# Fitting an antibody to a YhbY family RNA-binding protein

How does a binder meet a surface where positive charges, negative charges and exposed hydrocarbon lie close together? This site on a YhbY family RNA-binding protein from Verrucomicrobiota mixes all three, so a side chain that suits one neighbour may disagree with the next.

Target sequence: MNDTNSHAPESGSPPRGAWLRRLKGRAQLLEPVLKVGKAGLSPELLAALDEALAQHELVKVRFEHFKERERRKQLAAEMAARTGSHLIQQVGHVAVLFRARPADPQPPGH

Starting antibody Fv: VH: QVQLVQSGAEVKKPGASVKVSCKASGYTFTSPYIHWVRQAPGQGLEWMGYIDPLFGVTKYNEKFRGKATMTSDTSASTAYMELSSLRSDDTAVYYCARYRRVTGFSIYWGQGTTVTVSS VL: DIVMTQSPSTLSASVGDRVTITCKASQDIDDFLAWYQQKPGKAPKLLISDASTLQSGVPSRFSGSGSGTEFTLTISSLQPDDFATYFCQQLYSEPLTFGQGTKLEIK

All structures and outcomes here come from computation, and none has been measured experimentally. Numbering runs sequentially along each chain. Each variant is compared with the parent sequence, the best design so far, and only improvements carry forward.

## Around the target's histidine and arginines

Problem: Heavy-chain Asp52 hydrogen-bonds to target His56, and light-chain Asp30 forms a salt bridge with target Arg21. Mutating aspartate 52 to asparagine and aspartate 30 to glutamine would impair recognition. True?

Solution: True, predicted recognition suffers. The variant cannot be placed reliably on the target, so contacts offer no explanation, and neither mutation can be blamed alone.

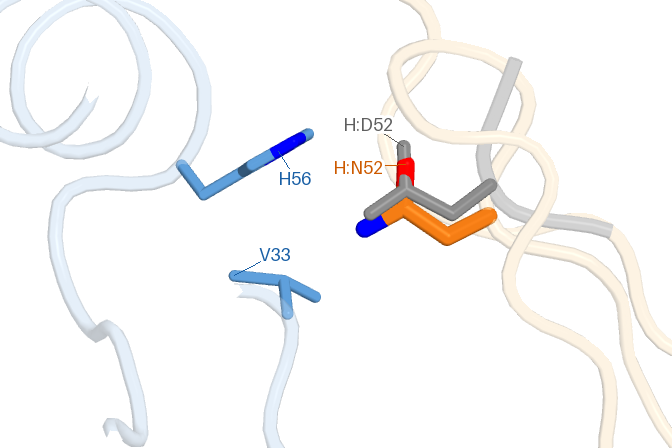
Heavy-chain aspartate 52 (gray) to asparagine (orange), with target Val33 and His56 (blue). In every panel, a dashed line is a polar contact in that particular model; the discussion ignores those that don't recur across predictions.

Problem: Heavy-chain Arg101 pairs with target Glu57 but also lies against target Arg101. If we change arginine 101 to leucine, does the binder hold on any differently?

Solution: Yes, it is predicted to hold on far better, and this becomes the parent sequence. Leu101 rests against target Arg26, and among other shifts, heavy-chain Leu54 reaches target His56. Removing a positive charge from these arginine-rich surroundings probably outweighs the lost salt bridge.

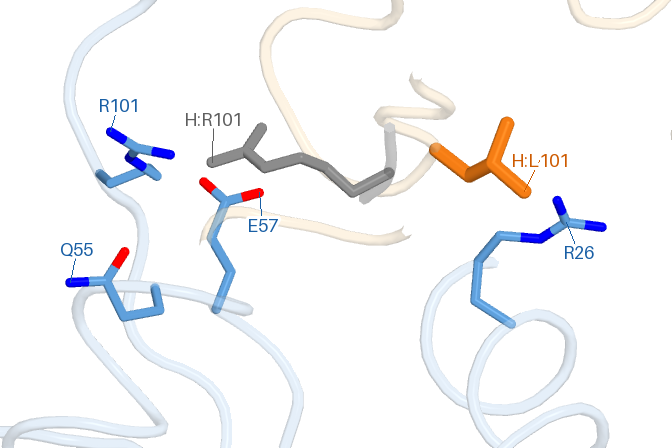
Heavy-chain arginine 101 to leucine, with target Arg26, Glu57 and Arg101.

Problem: Light-chain Phe32 covers target Arg22, Gly25 and Arg26. Is phenylalanine 32 to asparagine an improvement?

Solution: No, predicted binding is on par. Asn32 hydrogen-bonds to target Arg26, which may offset the lost ring packing.

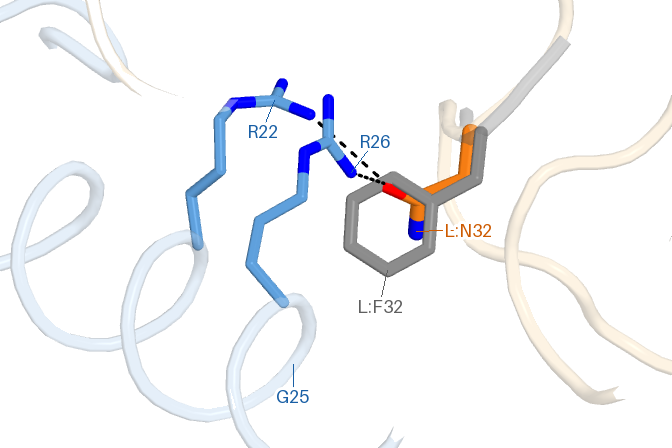
Light-chain phenylalanine 32 to asparagine, with target Arg22, Gly25 and Arg26.

Problem: Heavy-chain Val102 nestles against target Glu57, Leu58 and Phe98. Does valine 102 to tyrosine make a stronger binder or a weaker one?

Solution: A weaker one, as modelled. Tyr102 reaches target Arg26 but leaves Phe98, and heavy-chain Thr103 loses target Trp19. The ring seems too bulky to sit where valine does.

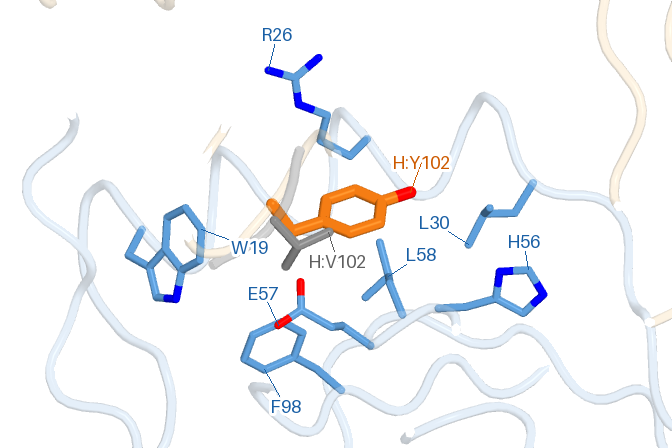
Heavy-chain valine 102 to tyrosine, with target Trp19, Arg26, Leu58 and Phe98.

## Along the target helix facing the light chain

Problem: Heavy-chain Gly104 has no steady target contact, and light-chain Glu94 grazes target Leu29. Mutating glycine 104 to aspartate and glutamate 94 to leucine would impair recognition. True?

Solution: Not true; predicted recognition improves greatly, and both mutations carry forward. Leu94 packs against target Leu29, while the new aspartate brushes target Ala103 and Asp104. Heavy-chain Tyr50 gains a hydrogen bond to the target's Glu31 backbone, and heavy-chain Phe105 meets target Arg26. Pairing leucine with leucine plausibly helps, but the two mutations' effects cannot be separated.

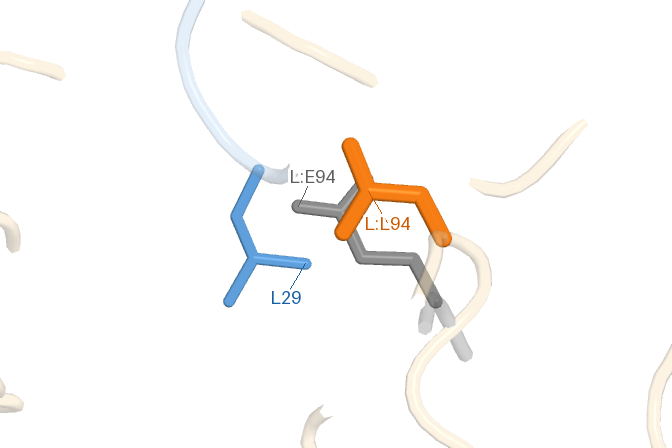
Light-chain glutamate 94 to leucine, with target Leu29.

Problem: Light-chain Asp50 forms salt bridges with target Arg22 and Arg26. If we change aspartate 50 to alanine, does the binder's hold change?

Solution: Yes, its predicted hold weakens. Ala50 scarcely reaches target Arg22, and losing both salt bridges is the likely cost.

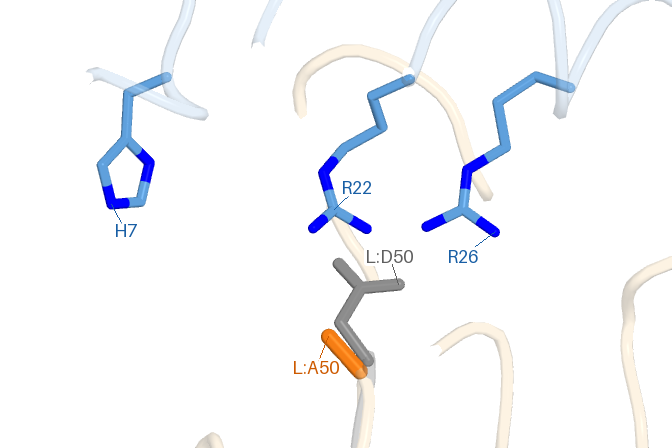
Light-chain aspartate 50 to alanine, with target Arg22 and Arg26.

Problem: Light-chain Leu91 skims target Leu29. Does leucine 91 to isoleucine improve on the parent sequence?

Solution: No, computed binding is level. Ile91 makes equally faint contact, though light-chain Leu96 slips off target Leu29. Branching probably matters little at so marginal a contact.

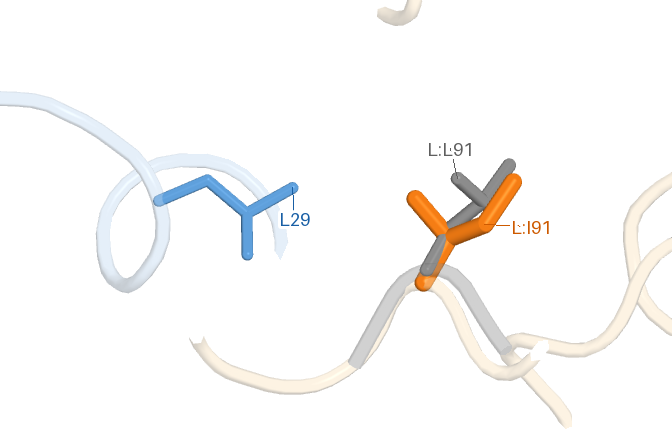
Light-chain leucine 91 to isoleucine, with target Leu29.

## From the target's Gln55 and His56 across to Arg26

Problem: Heavy-chain Pro32 lightly touches target Gln55, His56 and Arg101. Which describes proline 32 to alanine: a stronger binder or a weaker one?

Solution: A stronger binder in the prediction, and it becomes the parent sequence. Ala32 only grazes target His56. Elsewhere, light-chain Asp30 regains its salt bridge to target Arg21, and heavy-chain Arg98 no longer lies near target Arg101. Removing proline may let the loop settle differently, but the local contacts do not explain the gain.

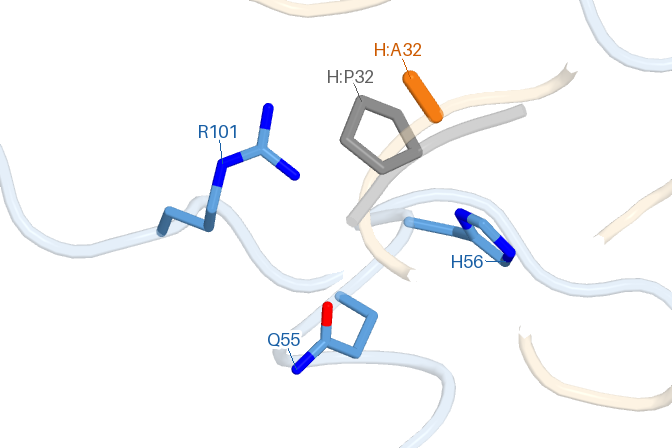
Heavy-chain proline 32 to alanine, with target Gln55, His56 and Arg101.

Problem: Heavy-chain Leu101 now hydrogen-bonds through its backbone to target Arg26. Mutating leucine 101 to tyrosine would impair recognition. True?

Solution: Not true; modelled recognition stays steady. Tyr101 keeps that bond and packs against target Arg26 and Leu29, while light-chain Phe32 loses its Arg26 contact. Leucine and tyrosine may serve equally because neither carries a positive charge.

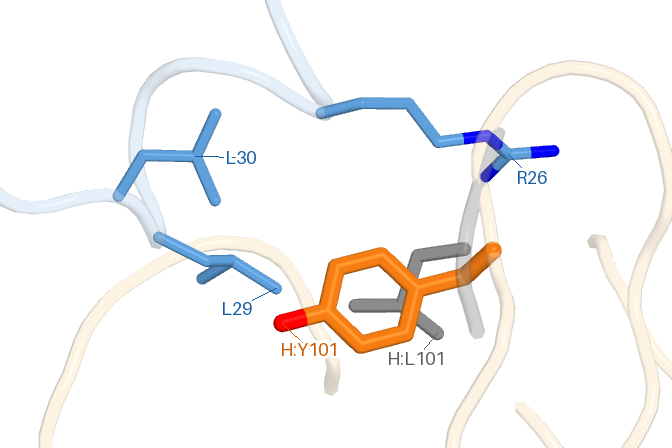
Heavy-chain leucine 101 to tyrosine, with target Arg26, Leu29 and Leu30.

Problem: Heavy-chain Asp52 hydrogen-bonds to target His56, and light-chain Asp30 pairs with target Arg21. If we change aspartate 52 to tyrosine and aspartate 30 to glutamine, does the binder hold on differently?

Solution: Not really; the predicted hold is the same. Tyr52 lies against target Val33 and His56, Gln30 hardly reaches target Arg21, and the heavy-chain Thr30 backbone bonds to His56. New contacts may replace those lost. Since Gln30 is tolerated here, the earlier setback may stem from Asn52 or from that particular pairing.

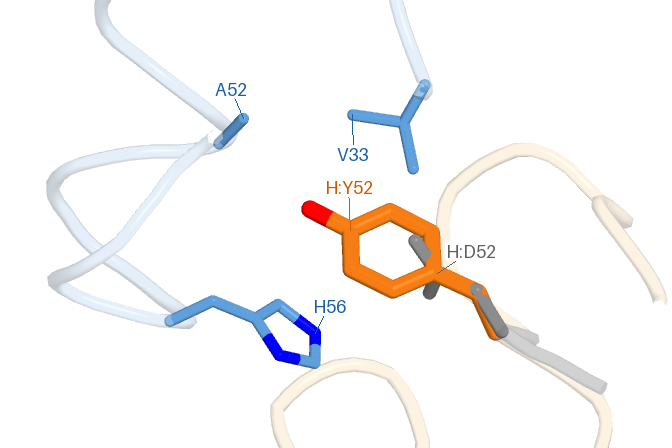
Heavy-chain aspartate 52 to tyrosine, with target Val33, Ala52 and His56.

## The third heavy-chain loop and its neighbours

Problem: Heavy-chain Thr28 grazes target Gln55, while heavy-chain Asp104 now pairs with target Arg101, near the like-charged target Glu57. Is threonine 28 to serine with aspartate 104 to tyrosine an improvement?

Solution: No, predicted binding is comparable. Ser28 still grazes Gln55, Tyr104 finds no steady partner, and heavy-chain Thr103 loses packing against target Trp19, Glu57 and Phe98. Relief from charge repulsion may balance the losses.

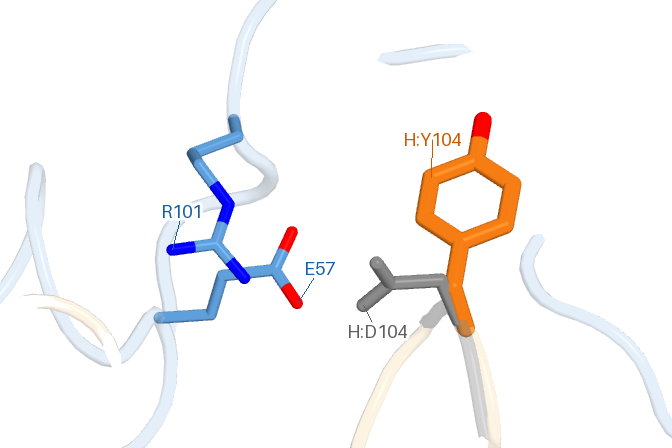
Heavy-chain aspartate 104 to tyrosine, with target Glu57 and Arg101.

Problem: Heavy-chain Thr103 contacts target Ala8, Trp19, Glu57 and Phe98, and hydrogen-bonds to Glu57 through both backbone and side chain. Does threonine 103 to serine give a stronger binder or a weaker one?

Solution: Neither; it is expected to bind equivalently. Ser103 loses the packing but keeps both bonds, and heavy-chain Arg100 gains a salt bridge to target Glu57. The methyl group appears dispensable.

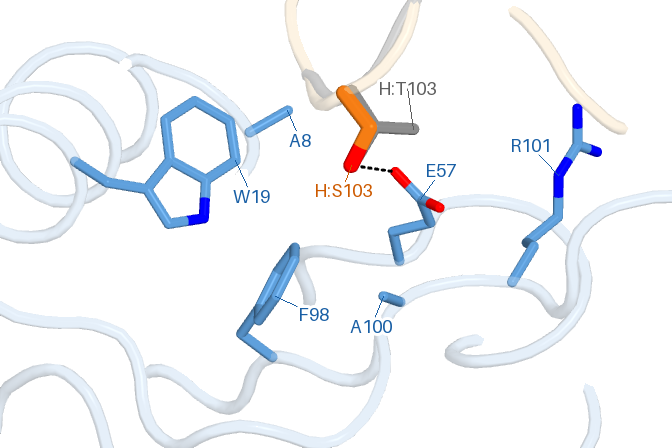
Heavy-chain threonine 103 to serine, with target Ala8, Trp19, Glu57 and Phe98.

Problem: Heavy-chain Phe105 leans on target Arg26. Mutating phenylalanine 105 to tyrosine would impair recognition. True?

Solution: Not true; predicted recognition holds steady. Tyr105 keeps the same contact, and its hydroxyl apparently adds little.

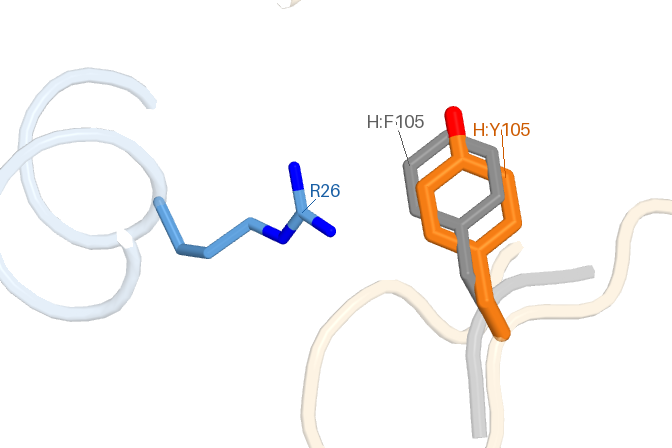
Heavy-chain phenylalanine 105 to tyrosine, with target Arg26.

Problem: If we replace that ring beside target Arg26, changing heavy-chain phenylalanine 105 to isoleucine, does the hold differ?

Solution: Not really; computed binding is much as before. Ile105 only brushes Arg26, suggesting that ring packing here contributes little.

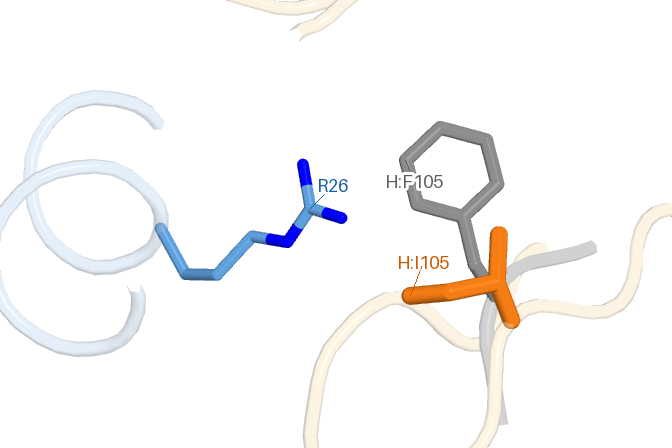
Heavy-chain phenylalanine 105 to isoleucine, with target Arg26.

Problem: Heavy-chain Asp104 sits by target Glu57 and Arg101, and light-chain Leu96 packs against target Leu29. Does aspartate 104 to tyrosine with leucine 96 to valine improve on the parent sequence?

Solution: No, it is predicted to be on par. Tyr104 meets target Ala103, and heavy-chain Thr103 again loses most of its packing. Val96 keeps target Leu29, and light-chain Leu91 closes in, perhaps compensating for the shorter side chain.

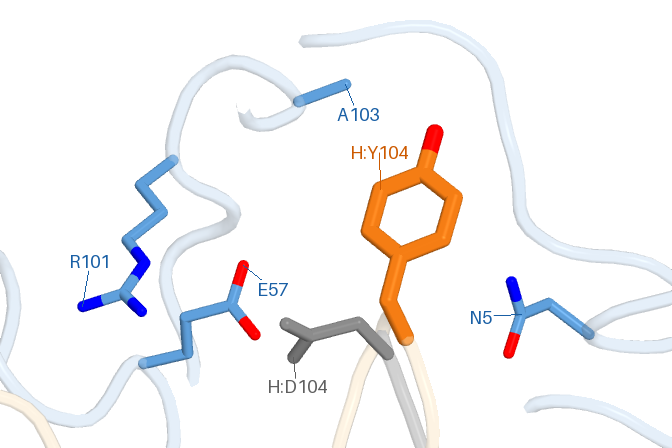
Heavy-chain aspartate 104 to tyrosine, with target Glu57, Arg101 and Ala103.

Problem: Heavy-chain Asp52 bonds to and rests against target His56, while light-chain Ser93 skims target Leu29. Does aspartate 52 to threonine with serine 93 to methionine make a stronger binder or a weaker one?

Solution: Neither; modelled binding is equivalent. Thr52 preserves the hydrogen bond, and Met93 remains at the fringe of Leu29. Target His56 apparently does not need a charged partner.

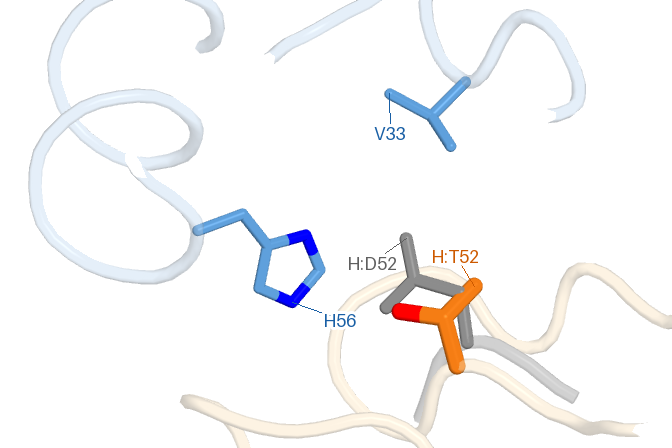
Heavy-chain aspartate 52 to threonine, with target Val33 and His56.

## The whole interface

The best design is predicted to bind far better than the start. It carries heavy-chain proline 32 to alanine, arginine 101 to leucine and glycine 104 to aspartate, plus light-chain glutamate 94 to leucine.

Its sequence: VH: QVQLVQSGAEVKKPGASVKVSCKASGYTFTSAYIHWVRQAPGQGLEWMGYIDPLFGVTKYNEKFRGKATMTSDTSASTAYMELSSLRSDDTAVYYCARYRLVTDFSIYWGQGTTVTVSS VL: DIVMTQSPSTLSASVGDRVTITCKASQDIDDFLAWYQQKPGKAPKLLISDASTLQSGVPSRFSGSGSGTEFTLTISSLQPDDFATYFCQQLYSLPLTFGQGTKLEIK

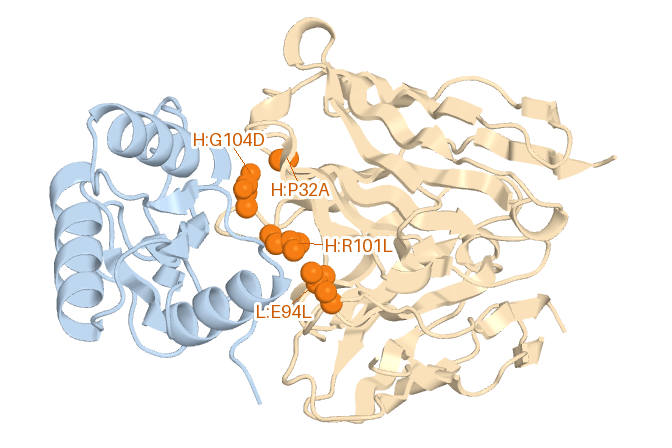
The final complex, with the target pale blue, the binder pale orange and side chains that differ from the start as orange spheres.

What does this target want? The predictions favor an acid at light-chain position 50, facing target Arg22 and Arg26, an uncharged residue at heavy-chain 101, and a compact hydrophobic side chain at heavy-chain 102, against target Leu58 and Phe98. They prefer alanine to proline at heavy-chain 32. They also favor light-chain Leu94 on target Leu29, tested jointly with heavy-chain Asp104, although that aspartate appears replaceable.

There is more latitude at light-chain 32 and 91 and heavy-chain 105, and either threonine or serine at heavy-chain 103 can bond to target Glu57. The predictions argue against arginine at heavy-chain 101, a bulky ring at heavy-chain 102, removing the acid at light-chain 50, and combining heavy-chain Asn52 with light-chain Gln30.